Researcher: The target is tRNA 2-selenouridine synthase from Gammaproteobacteria.

Target sequence: MQERHTEQDYRALLIADTPIIDVRAPIEFEQGAMPAAINLPLMNNDERAAVGTCYKQQGSDAALALGHKLVAGEIRQQRMDAWRAACLQNPQGILCCARGGQRSHIVQRWLHEAGIDYPLVDGGYKALRQTAIQATIELAQKPIVLIGGCTGSGKRC

Starting minibinder: NKIEEIVKLLVQLFKFEVKRKDEEYLKILIKALVSTAKEISDKDPEKAEILKKLAEKVKKILKEQ

Co-folded model of the target and the binder:
């Protein structure tokens, strides 16, 4: 059983300016993305819309099958080539989709089958966005406790 | 260094949401930037000034919406 590589330390990802391969559709990326992200979608806007409609009308199994049909053959190979190049250029990077859903897991699995082990953001863009918002609220409301006067050999409080 | 990490985080938070121009978020971000700048001003005035300048940039963006 292949071990999954996921990351949950969202604040560390923000602080490190971690390179992100964002596999969401372009319309999702345009509405909000991490600063270090590049958009290499699993599905383009039309394909995402078709799969989303299929999901609502026929359920998740049908939507998954349609997604695999749309992203197949030469289209899959072209997108795979782009992902491979980006992963090799960014060995410390990470995959991201909307909510830690199927899209990033599919790309991760395809990369693994091609010999590239690459982590993904557990919880996706939504988790990163929620972490950023929460951190902003916390910094706006609470004084920062600095340890400068109570550390070192002196140990003052 | 904790001051350095907090400043790096605030710079990333500025970059993250300025594009979306969410008015409520921008107001909270201004407060976070100003509050942090005040807190660290005695220990790292240079980084405090960076945060103050970022707060002014957010205020300008908010006025132009």
């Amino acid at each position: 059983m292949q071990e999954r590589h996921t990351e949950q330390d969202y604040r560390a990802l923000l602080i490190a300016d971690t390179p992100i391969i964002d596999v969401r559709a372009p319309i999702e990326f345009e509405q909000g993305a991490m600063p270090a992200a590049i958009n290499l979608p699993l599905m383009n806007n039309d394909e995402r819309a078709a799969v989303g409609t299929c999901y609502k009308q026929q359920g998740s199994d049908a939507a998954l099958a349609l997604g695999h049909k749309l992203v197949a053959g030469e289209i899959r190979q072209q997108r795979m080539d782009a992902w491979r190049a980006a992963c090799l250029q960014n060995p410390q990077g990470i995959l991201c989709c909307a909510r830690g859903g199927q899209r990033s897991h599919i790309v991760q699995r395809w990369l693994h089958e091609a010999g590239i082990d690459y982590p993904l953001v557990d919880g996706g863009y939504k988790a990163l966005r929620q972490t950023a918002i929460q951190a902003t609220i916390e910094l706006a409301q609470k004084p920062i406790v600095l340890i400068g006067g109570c550390t070192g050999s002196g140990k003052r409080c | 260094n904790k001051i350095e990490e907090i400043v790096k985080l605030l710079v990333q938070l500025f970059k993250f949401e300025v594009k979306r121009k969410d008015e409520e978020y921008l107001k909270i971000l201004i407060k976070a930037l100003v509050s942090t700048a005040k807190e660290i001003s005695d220990k790292d005035p240079e980084k405090a000034e960076i945060l103050k300048k970022l707060a002014e940039k957010v205020k300008k963006i908010l006025k132009e919406q």

Modeller: All the structures and outcomes here are computed predictions about the binding interface, not measurements.

Researcher: The first trial is E5I. Glu5, in the binder's first helix, only grazes target Ile15. What does isoleucine do there?

Modeller: It is predicted to be very damaging, and the starting design remains the parent sequence. The variant cannot be placed on the target with confidence. Pairing two hydrophobic side chains looks reasonable, and the faint original contact does not explain the loss.

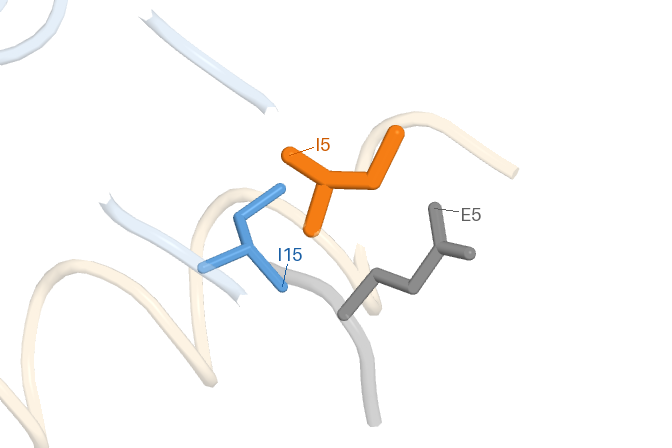
E5I near target Ile15, with the variant laid onto the earlier pose, the old side chain gray, the new one orange and the target residue blue. Dashes in these pictures mark polar contacts in a single prediction; the text follows the consensus of the predictions, so the two can differ.

Researcher: What about K8I with S35F? Binder Lys8 rests against target Ile15, and Ser35, in the second helix, brushes target Leu139.

Modeller: The pair is predicted to be tolerated, with no real gain, so it is not kept. Ile8 still meets target Ile15, binder Glu5 settles against that residue too, and Phe35 reaches target Lys142 and Pro143. Added contacts alone evidently need not improve a design.

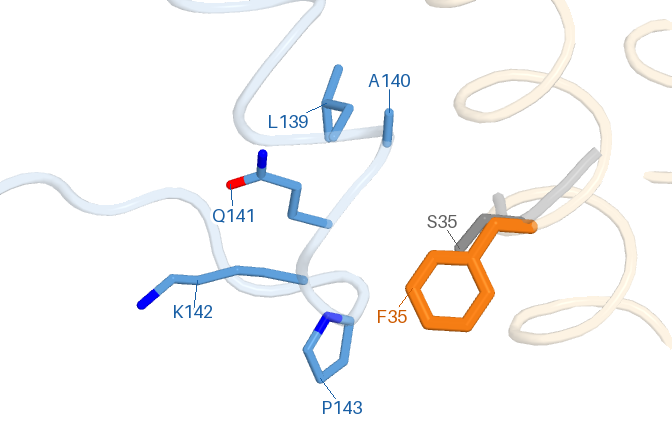
S35F beside the target stretch from Leu139 to Pro143.

Researcher: Next come Q12F and K43V. Binder Gln12 lies against target Asp17, while binder Lys43 has no steady partner on the target.

Modeller: Together they are predicted to weaken binding sharply, and both are dropped. No reliable pose emerges. A bulky, nonpolar ring may sit poorly beside the charged aspartate, though K43V could also contribute.

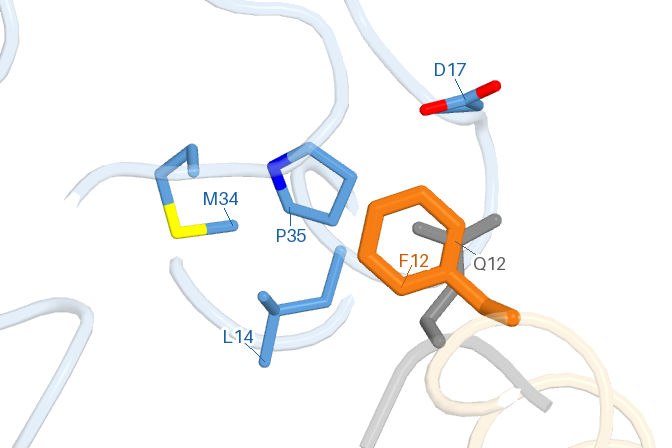
Q12F laid onto the earlier pose, with target Leu14, Asp17, Met34 and Pro35.

Researcher: And K8R with F16Y? Lys8 touches target Ile15, and Phe16, further along the binder's first helix, sits among target Ala33, Met34, Tyr125, Arg129 and Ala132.

Modeller: This is predicted to strengthen binding, and it becomes the parent sequence. Arg8 stays on target Ile15. Tyr16 preserves much of the ring's packing, reaches target Pro35 and hydrogen-bonds to target Tyr125. A hydroxyl plausibly suits this partly polar pocket, but neither mutation is tested alone.

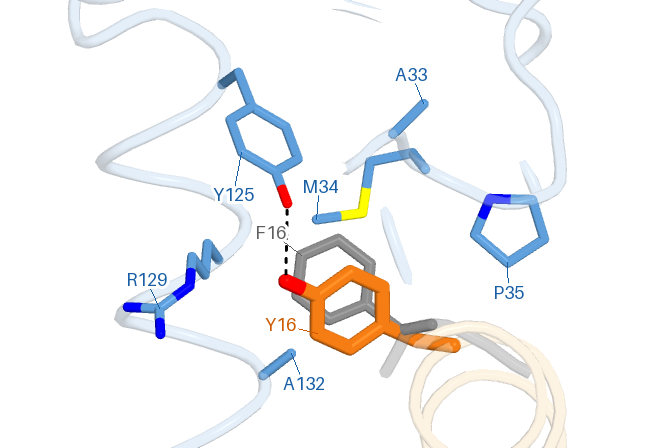
F16Y among target Ala33, Met34, Pro35, Tyr125, Arg129 and Ala132.

Researcher: How do K19W and R20F fare? Binder Lys19 skims target Pro35, and binder Arg20 sits near another positive charge, target Arg129.

Modeller: They are predicted to be severely damaging and are not carried forward. The binder adopts a different pose, in which neither new ring holds a steady target contact. Any relief of charge repulsion seems outweighed by the loss of the earlier arrangement.

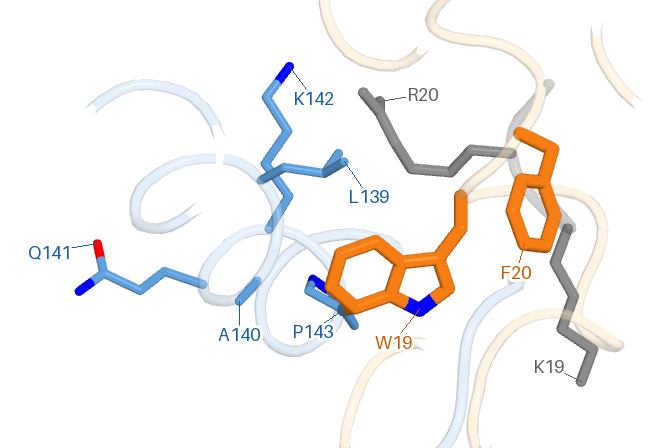
K19W and R20F, with the old binder laid onto the new pose and target Leu139 to Pro143 drawn.

Researcher: The next trial combines R8Y and L9P. Binder Arg8 leans on target Ile15, and binder Leu9 nestles against target Arg11, Leu14 and Ile15.

Modeller: Predicted binding is far weaker, so the parent sequence stands. There is no trustworthy pose to inspect. Proline lacks the backbone hydrogen that a helix needs, so it may distort the first helix while also removing leucine's packing. The tyrosine's share is unknown.

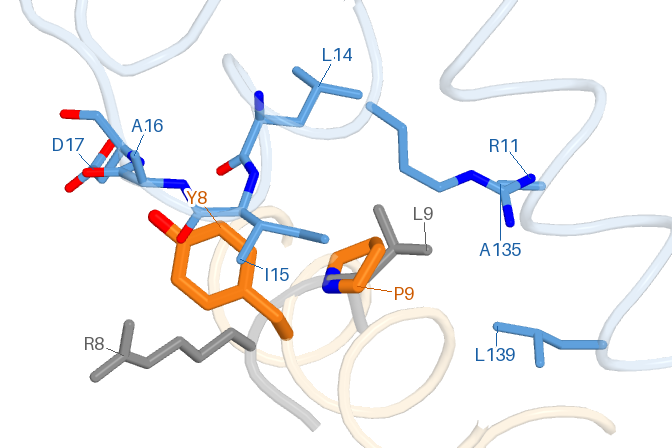
R8Y and L9P laid onto the earlier pose, near target Arg11, Leu14, Ile15 and Leu139.

Researcher: What happens with I28W alone? Ile28, on the binder's second helix, contacts target Thr136 and Ile137.

Modeller: That mutation is predicted to be highly damaging and is discarded. The binder's placement becomes uncertain. Isoleucine fits against a target helix here, and there is probably too little room for tryptophan's double ring.

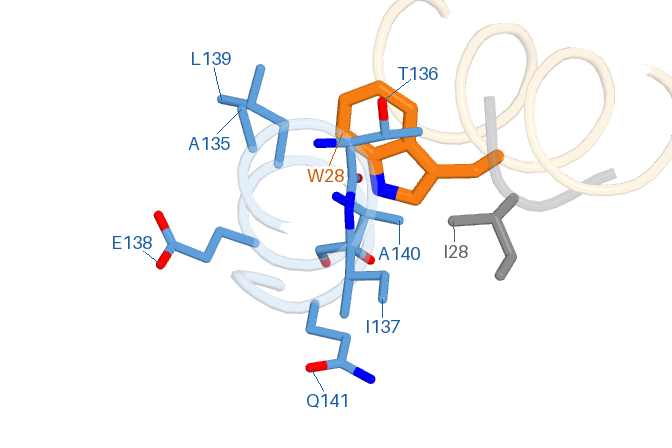
I28W laid onto the earlier pose, facing target Ala135 to Gln141.

Researcher: Then Y16M with T36W. Binder Tyr16 touches target Met34, Pro35, Arg129 and Ala132 and hydrogen-bonds to Tyr125. Binder Thr36 just reaches target Leu139.

Modeller: The combination is predicted to weaken binding greatly, and neither mutation stays. No dependable pose is found. Methionine gives up both the ring and the hydroxyl, while tryptophan may crowd the second helix's contact with the target. Either could be responsible.

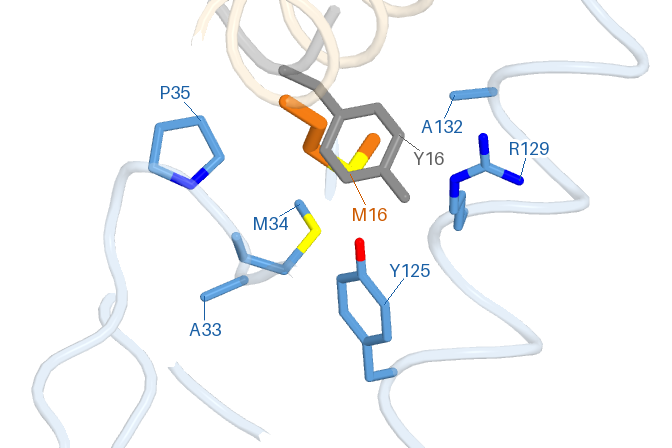
Y16M with target Ala33, Met34, Pro35, Tyr125, Arg129 and Ala132.

Researcher: What of E5W and L9K? Binder Glu5 lightly touches target Ile15, next to where binder Leu9 meets target Arg11, Leu14 and Ile15.

Modeller: A large loss of binding is predicted, leaving the parent sequence unchanged. The variant has no convincing pose. Lysine would bring a positive charge to a mostly hydrophobic patch beside an arginine, a likely mismatch, although the large tryptophan may hurt as well.

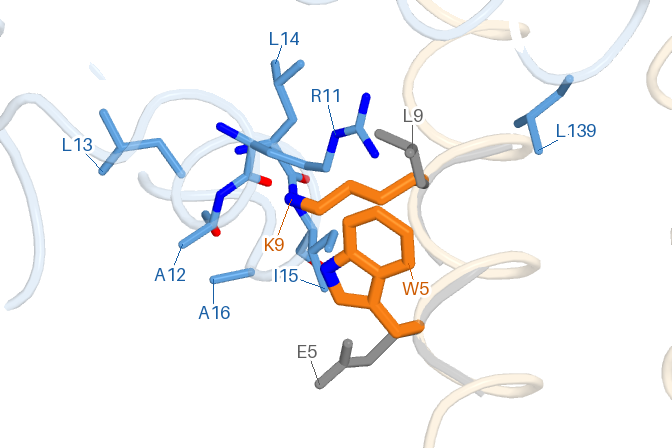
E5W and L9K laid onto the earlier pose, with target Arg11 to Ala16 and Leu139.

Researcher: Another trial pairs L9F with R20K. Binder Leu9 covers that same patch, and binder Arg20 is still close to target Arg129.

Modeller: These are predicted to be strongly damaging and are set aside. Again the pose is unresolved. Lysine preserves the charge, so I suspect that the patch needs leucine's shape as well as its hydrophobicity. However, Leu9 is never changed alone.

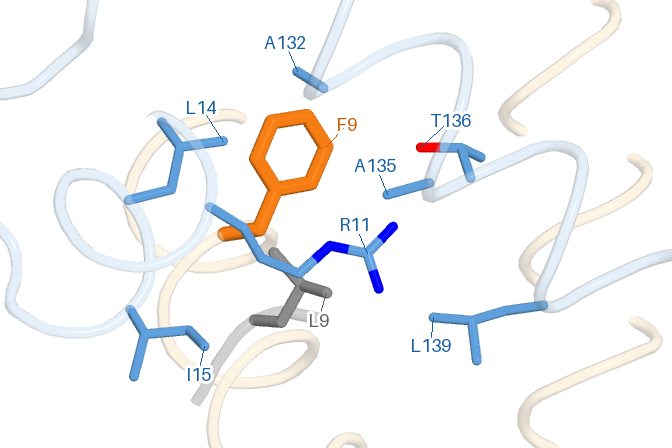
L9F laid onto the earlier pose, near target Arg11, Leu14, Ile15, Ala135 and Leu139.

Researcher: How about Q12N? In the parent sequence, Gln12 lies against target Leu14 and Asp17.

Modeller: It is predicted to weaken binding, though less drastically, and Gln12 stays. Asn12 still touches target Asp17 and hydrogen-bonds to the backbone of target Leu14. Binder Arg20 gains a hydrogen bond to target Tyr125 and packing against Arg129. But binder Leu9 loses its contact with target Leu14, which may cost more than the new bonds return.

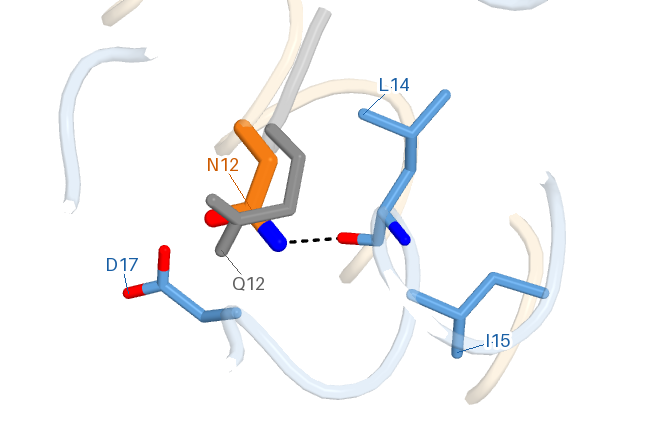
Q12N beside target Leu14, Ile15 and Asp17.

Researcher: Next are E17P and I28M. Binder Glu17 grazes target Ile133 and Thr136, and binder Ile28 rests on target Thr136 and Ile137.

Modeller: The pair is predicted to be very damaging and is rejected. No pose can be assigned confidently. Proline may disrupt the first helix, and flexible methionine may fit less snugly than isoleucine, but the two effects cannot be separated.

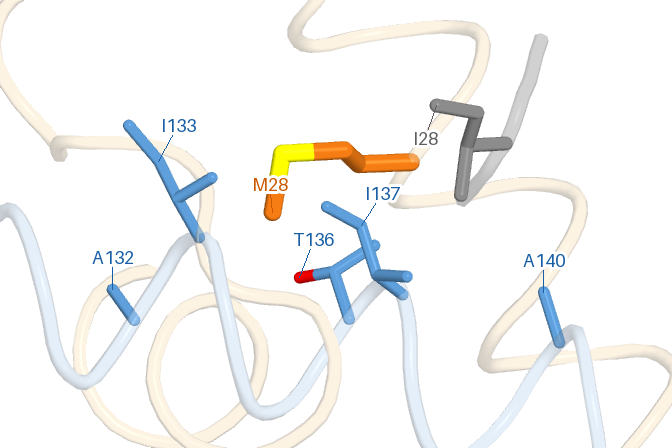
I28M laid onto the earlier pose, with target Ala132, Ile133, Thr136, Ile137 and Ala140.

Researcher: What does E5D do? Binder Glu5 still has only its glancing contact with target Ile15.

Modeller: This mutation is predicted to be advantageous and joins the parent sequence. Asp5 sits more firmly against target Ile15. Since isoleucine here is predicted to be damaging, a short acidic side chain may suit this spot, fitting closely while remaining comfortable in water.

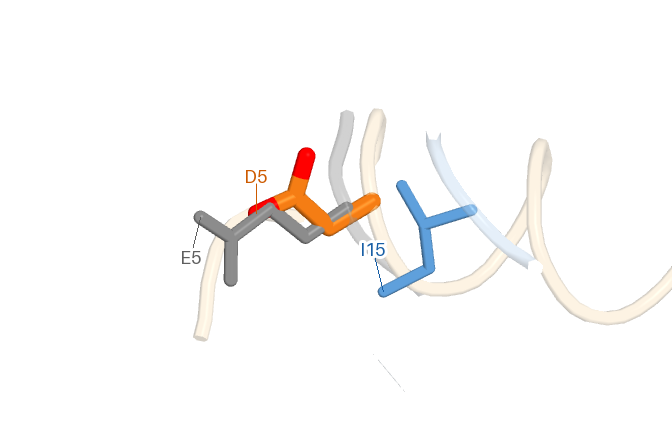
E5D next to target Ile15.

Researcher: Now D5N, I6V, L13R and E17K come together. Binder Asp5 contacts target Ile15, and Ile6 brushes target Leu139. Binder Leu13 sits on target Ala132, Ala135 and Thr136, while Glu17 skims target Ile133 and Thr136.

Modeller: The set is predicted to weaken binding severely, and none is retained. The pose changes: Asn5 has no steady contact, Val6 meets target Ala140, and Lys17 hardly reaches target Ile147. Arg13 touches target Ile144 and hydrogen-bonds to the backbone of target Lys142. Perhaps leucine's small, largely nonpolar seat cannot accommodate arginine, though the other mutations may matter too.

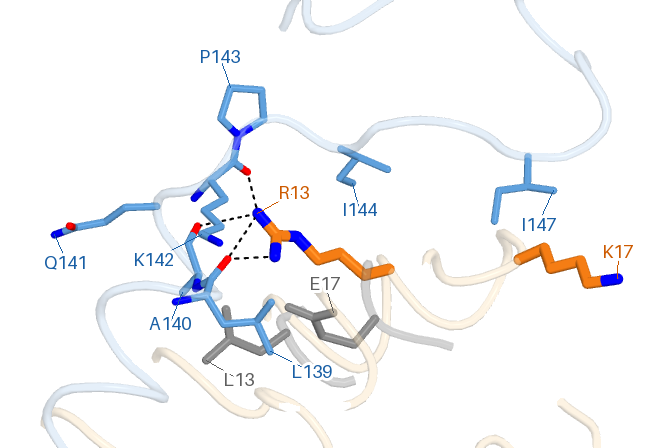
L13R and E17K, with the old binder laid onto the new pose, beside target Leu139 to Ile144 and Ile147.

Researcher: And K15R with T36V? Binder Lys15 forms a salt bridge with target Asp17 and touches Pro35. Binder Thr36 has marginal contact with target Leu139.

Modeller: Stronger binding is predicted, and both enter the parent sequence. Arg15 keeps the salt bridge and the proline contact, Val36 packs against target Leu139, and binder Tyr16 gains a hydrogen bond to target Arg129. Swapping threonine's hydroxyl for a methyl probably suits the hydrophobic neighbour, but the gain belongs to the pair.

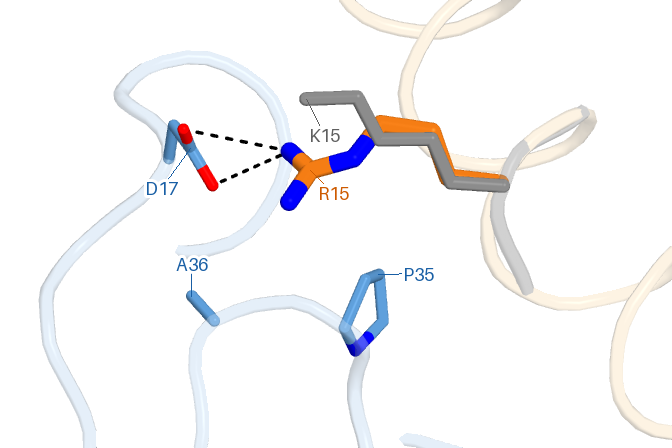
K15R with target Asp17, Pro35 and Ala36.

Researcher: What about K2M? Lys2, near the binder's amino terminus, makes faint contact with target Ile147 and Gly148.

Modeller: It is predicted to be tolerated, with binding essentially unchanged, so Lys2 remains. Met2 lies against target Ile147 and Gly149, while binder Glu39 loses its contact with target Val145. The two changes may cancel out.

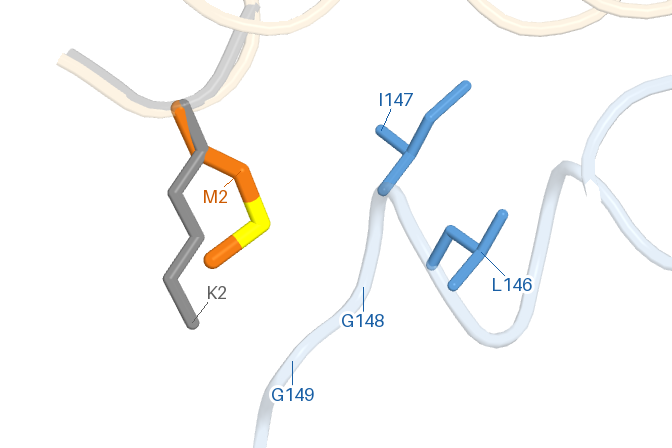
K2M beside target Leu146, Ile147, Gly148 and Gly149.

Researcher: The next trial has I6T, Q12T, R20Q and S35K. Binder Ile6 now rests on target Leu139 and Ile144, and Gln12 on target Asp17. Binder Arg20 is near target Arg129, and Ser35 grazes target Leu139 and Ala140.

Modeller: Together they are predicted to be advantageous, giving a new parent sequence. Thr6 retains only light contact, Thr12 touches target Leu14 and hydrogen-bonds to its backbone, and Gln20 removes the like-charge pairing. Lys35 hydrogen-bonds to the backbones of target Leu139 and Lys142 and lies along Ala140 to Lys142.

Elsewhere in the binder, Leu9 gains target Leu139, Val36 meets target Ile144, and Glu39 hydrogen-bonds to that isoleucine's backbone. Glu39 leaves target Pro143 and Val145, and Lys31 leaves target Ala140. Backbone bonds and reduced repulsion may both help, but no mutation is isolated. Asn12 also bonds to target Leu14 in a variant predicted to bind more weakly, so preserving binder Leu9's packing, as happens here, may matter.

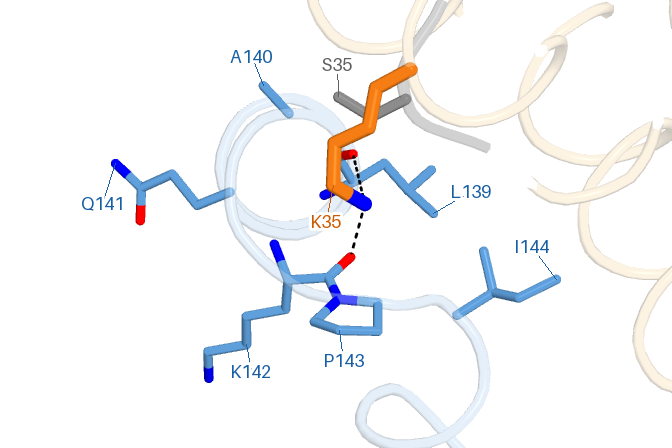
S35K alongside target Leu139 to Ile144.

Researcher: How does I3M fare? Binder Ile3 only just touches target Ile144.

Modeller: The predicted effect is neutral, and the mutation is not adopted. Met3 has no steady target contact, suggesting that this position contributes little to the interface.

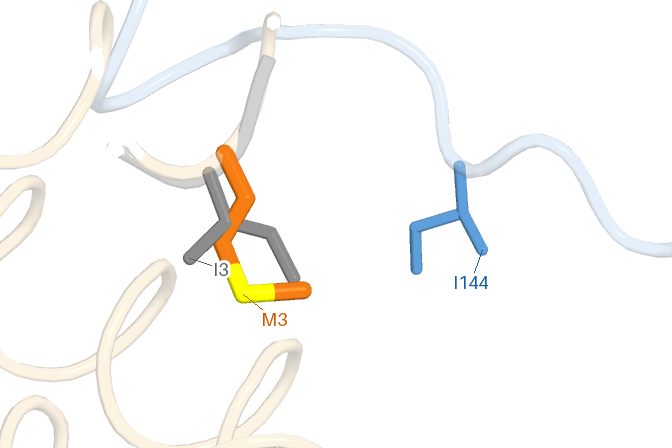
I3M near target Ile144.

Researcher: Which design is best overall?

Modeller: The one carrying E5D, I6T, K8R, Q12T, K15R, F16Y, R20Q, S35K and T36V. It is predicted to bind far more strongly than the starting design, and its interface is modelled with confidence.

Final sequence: NKIEDTVRLLVTLFRYEVKQKDEEYLKILIKALVKVAKEISDKDPEKAEILKKLAEKVKKILKEQ

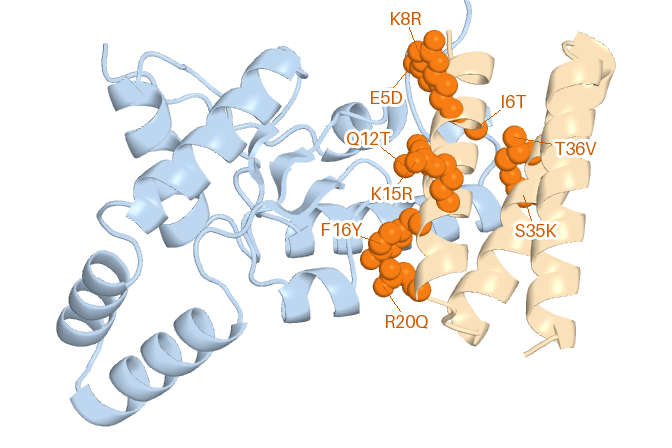
The final complex, with the target pale blue, the binder pale orange and side chains that differ from the start as orange spheres.

Researcher: So what does this target want from a binder?

Modeller: The predictions favor two helices presenting modestly sized hydrophobic side chains. On the first, binder Leu9 covers target Leu14 and Ile15, Leu10 meets target Leu139, and Leu13 sits on target Ala132, Ala135 and Thr136. On the second, binder Ile28, Leu29, Ala32 and Val36 follow the target surface from Thr136 to Ile144. Binder position 16 suits an aromatic ring with a hydroxyl that can reach target Tyr125 and Arg129.

Around that core, the favored binder is polar: a short acid at 5, threonine at 12, a positive charge at 15 facing target Asp17, a neutral side chain at 20 near target Arg129, and lysine at 35 reaching the target backbone. Of the retained mutations, only E5D is supported on its own.

The predictions argue against isoleucine at binder position 5, asparagine at 12 and tryptophan at 28. Less certainly, because the mutations come in combinations, they also disfavor prolines in the first helix, positive charges at 9 or 13, losing the ring at 16, and aromatic bulk at 9, 12, 19, 20 or 36.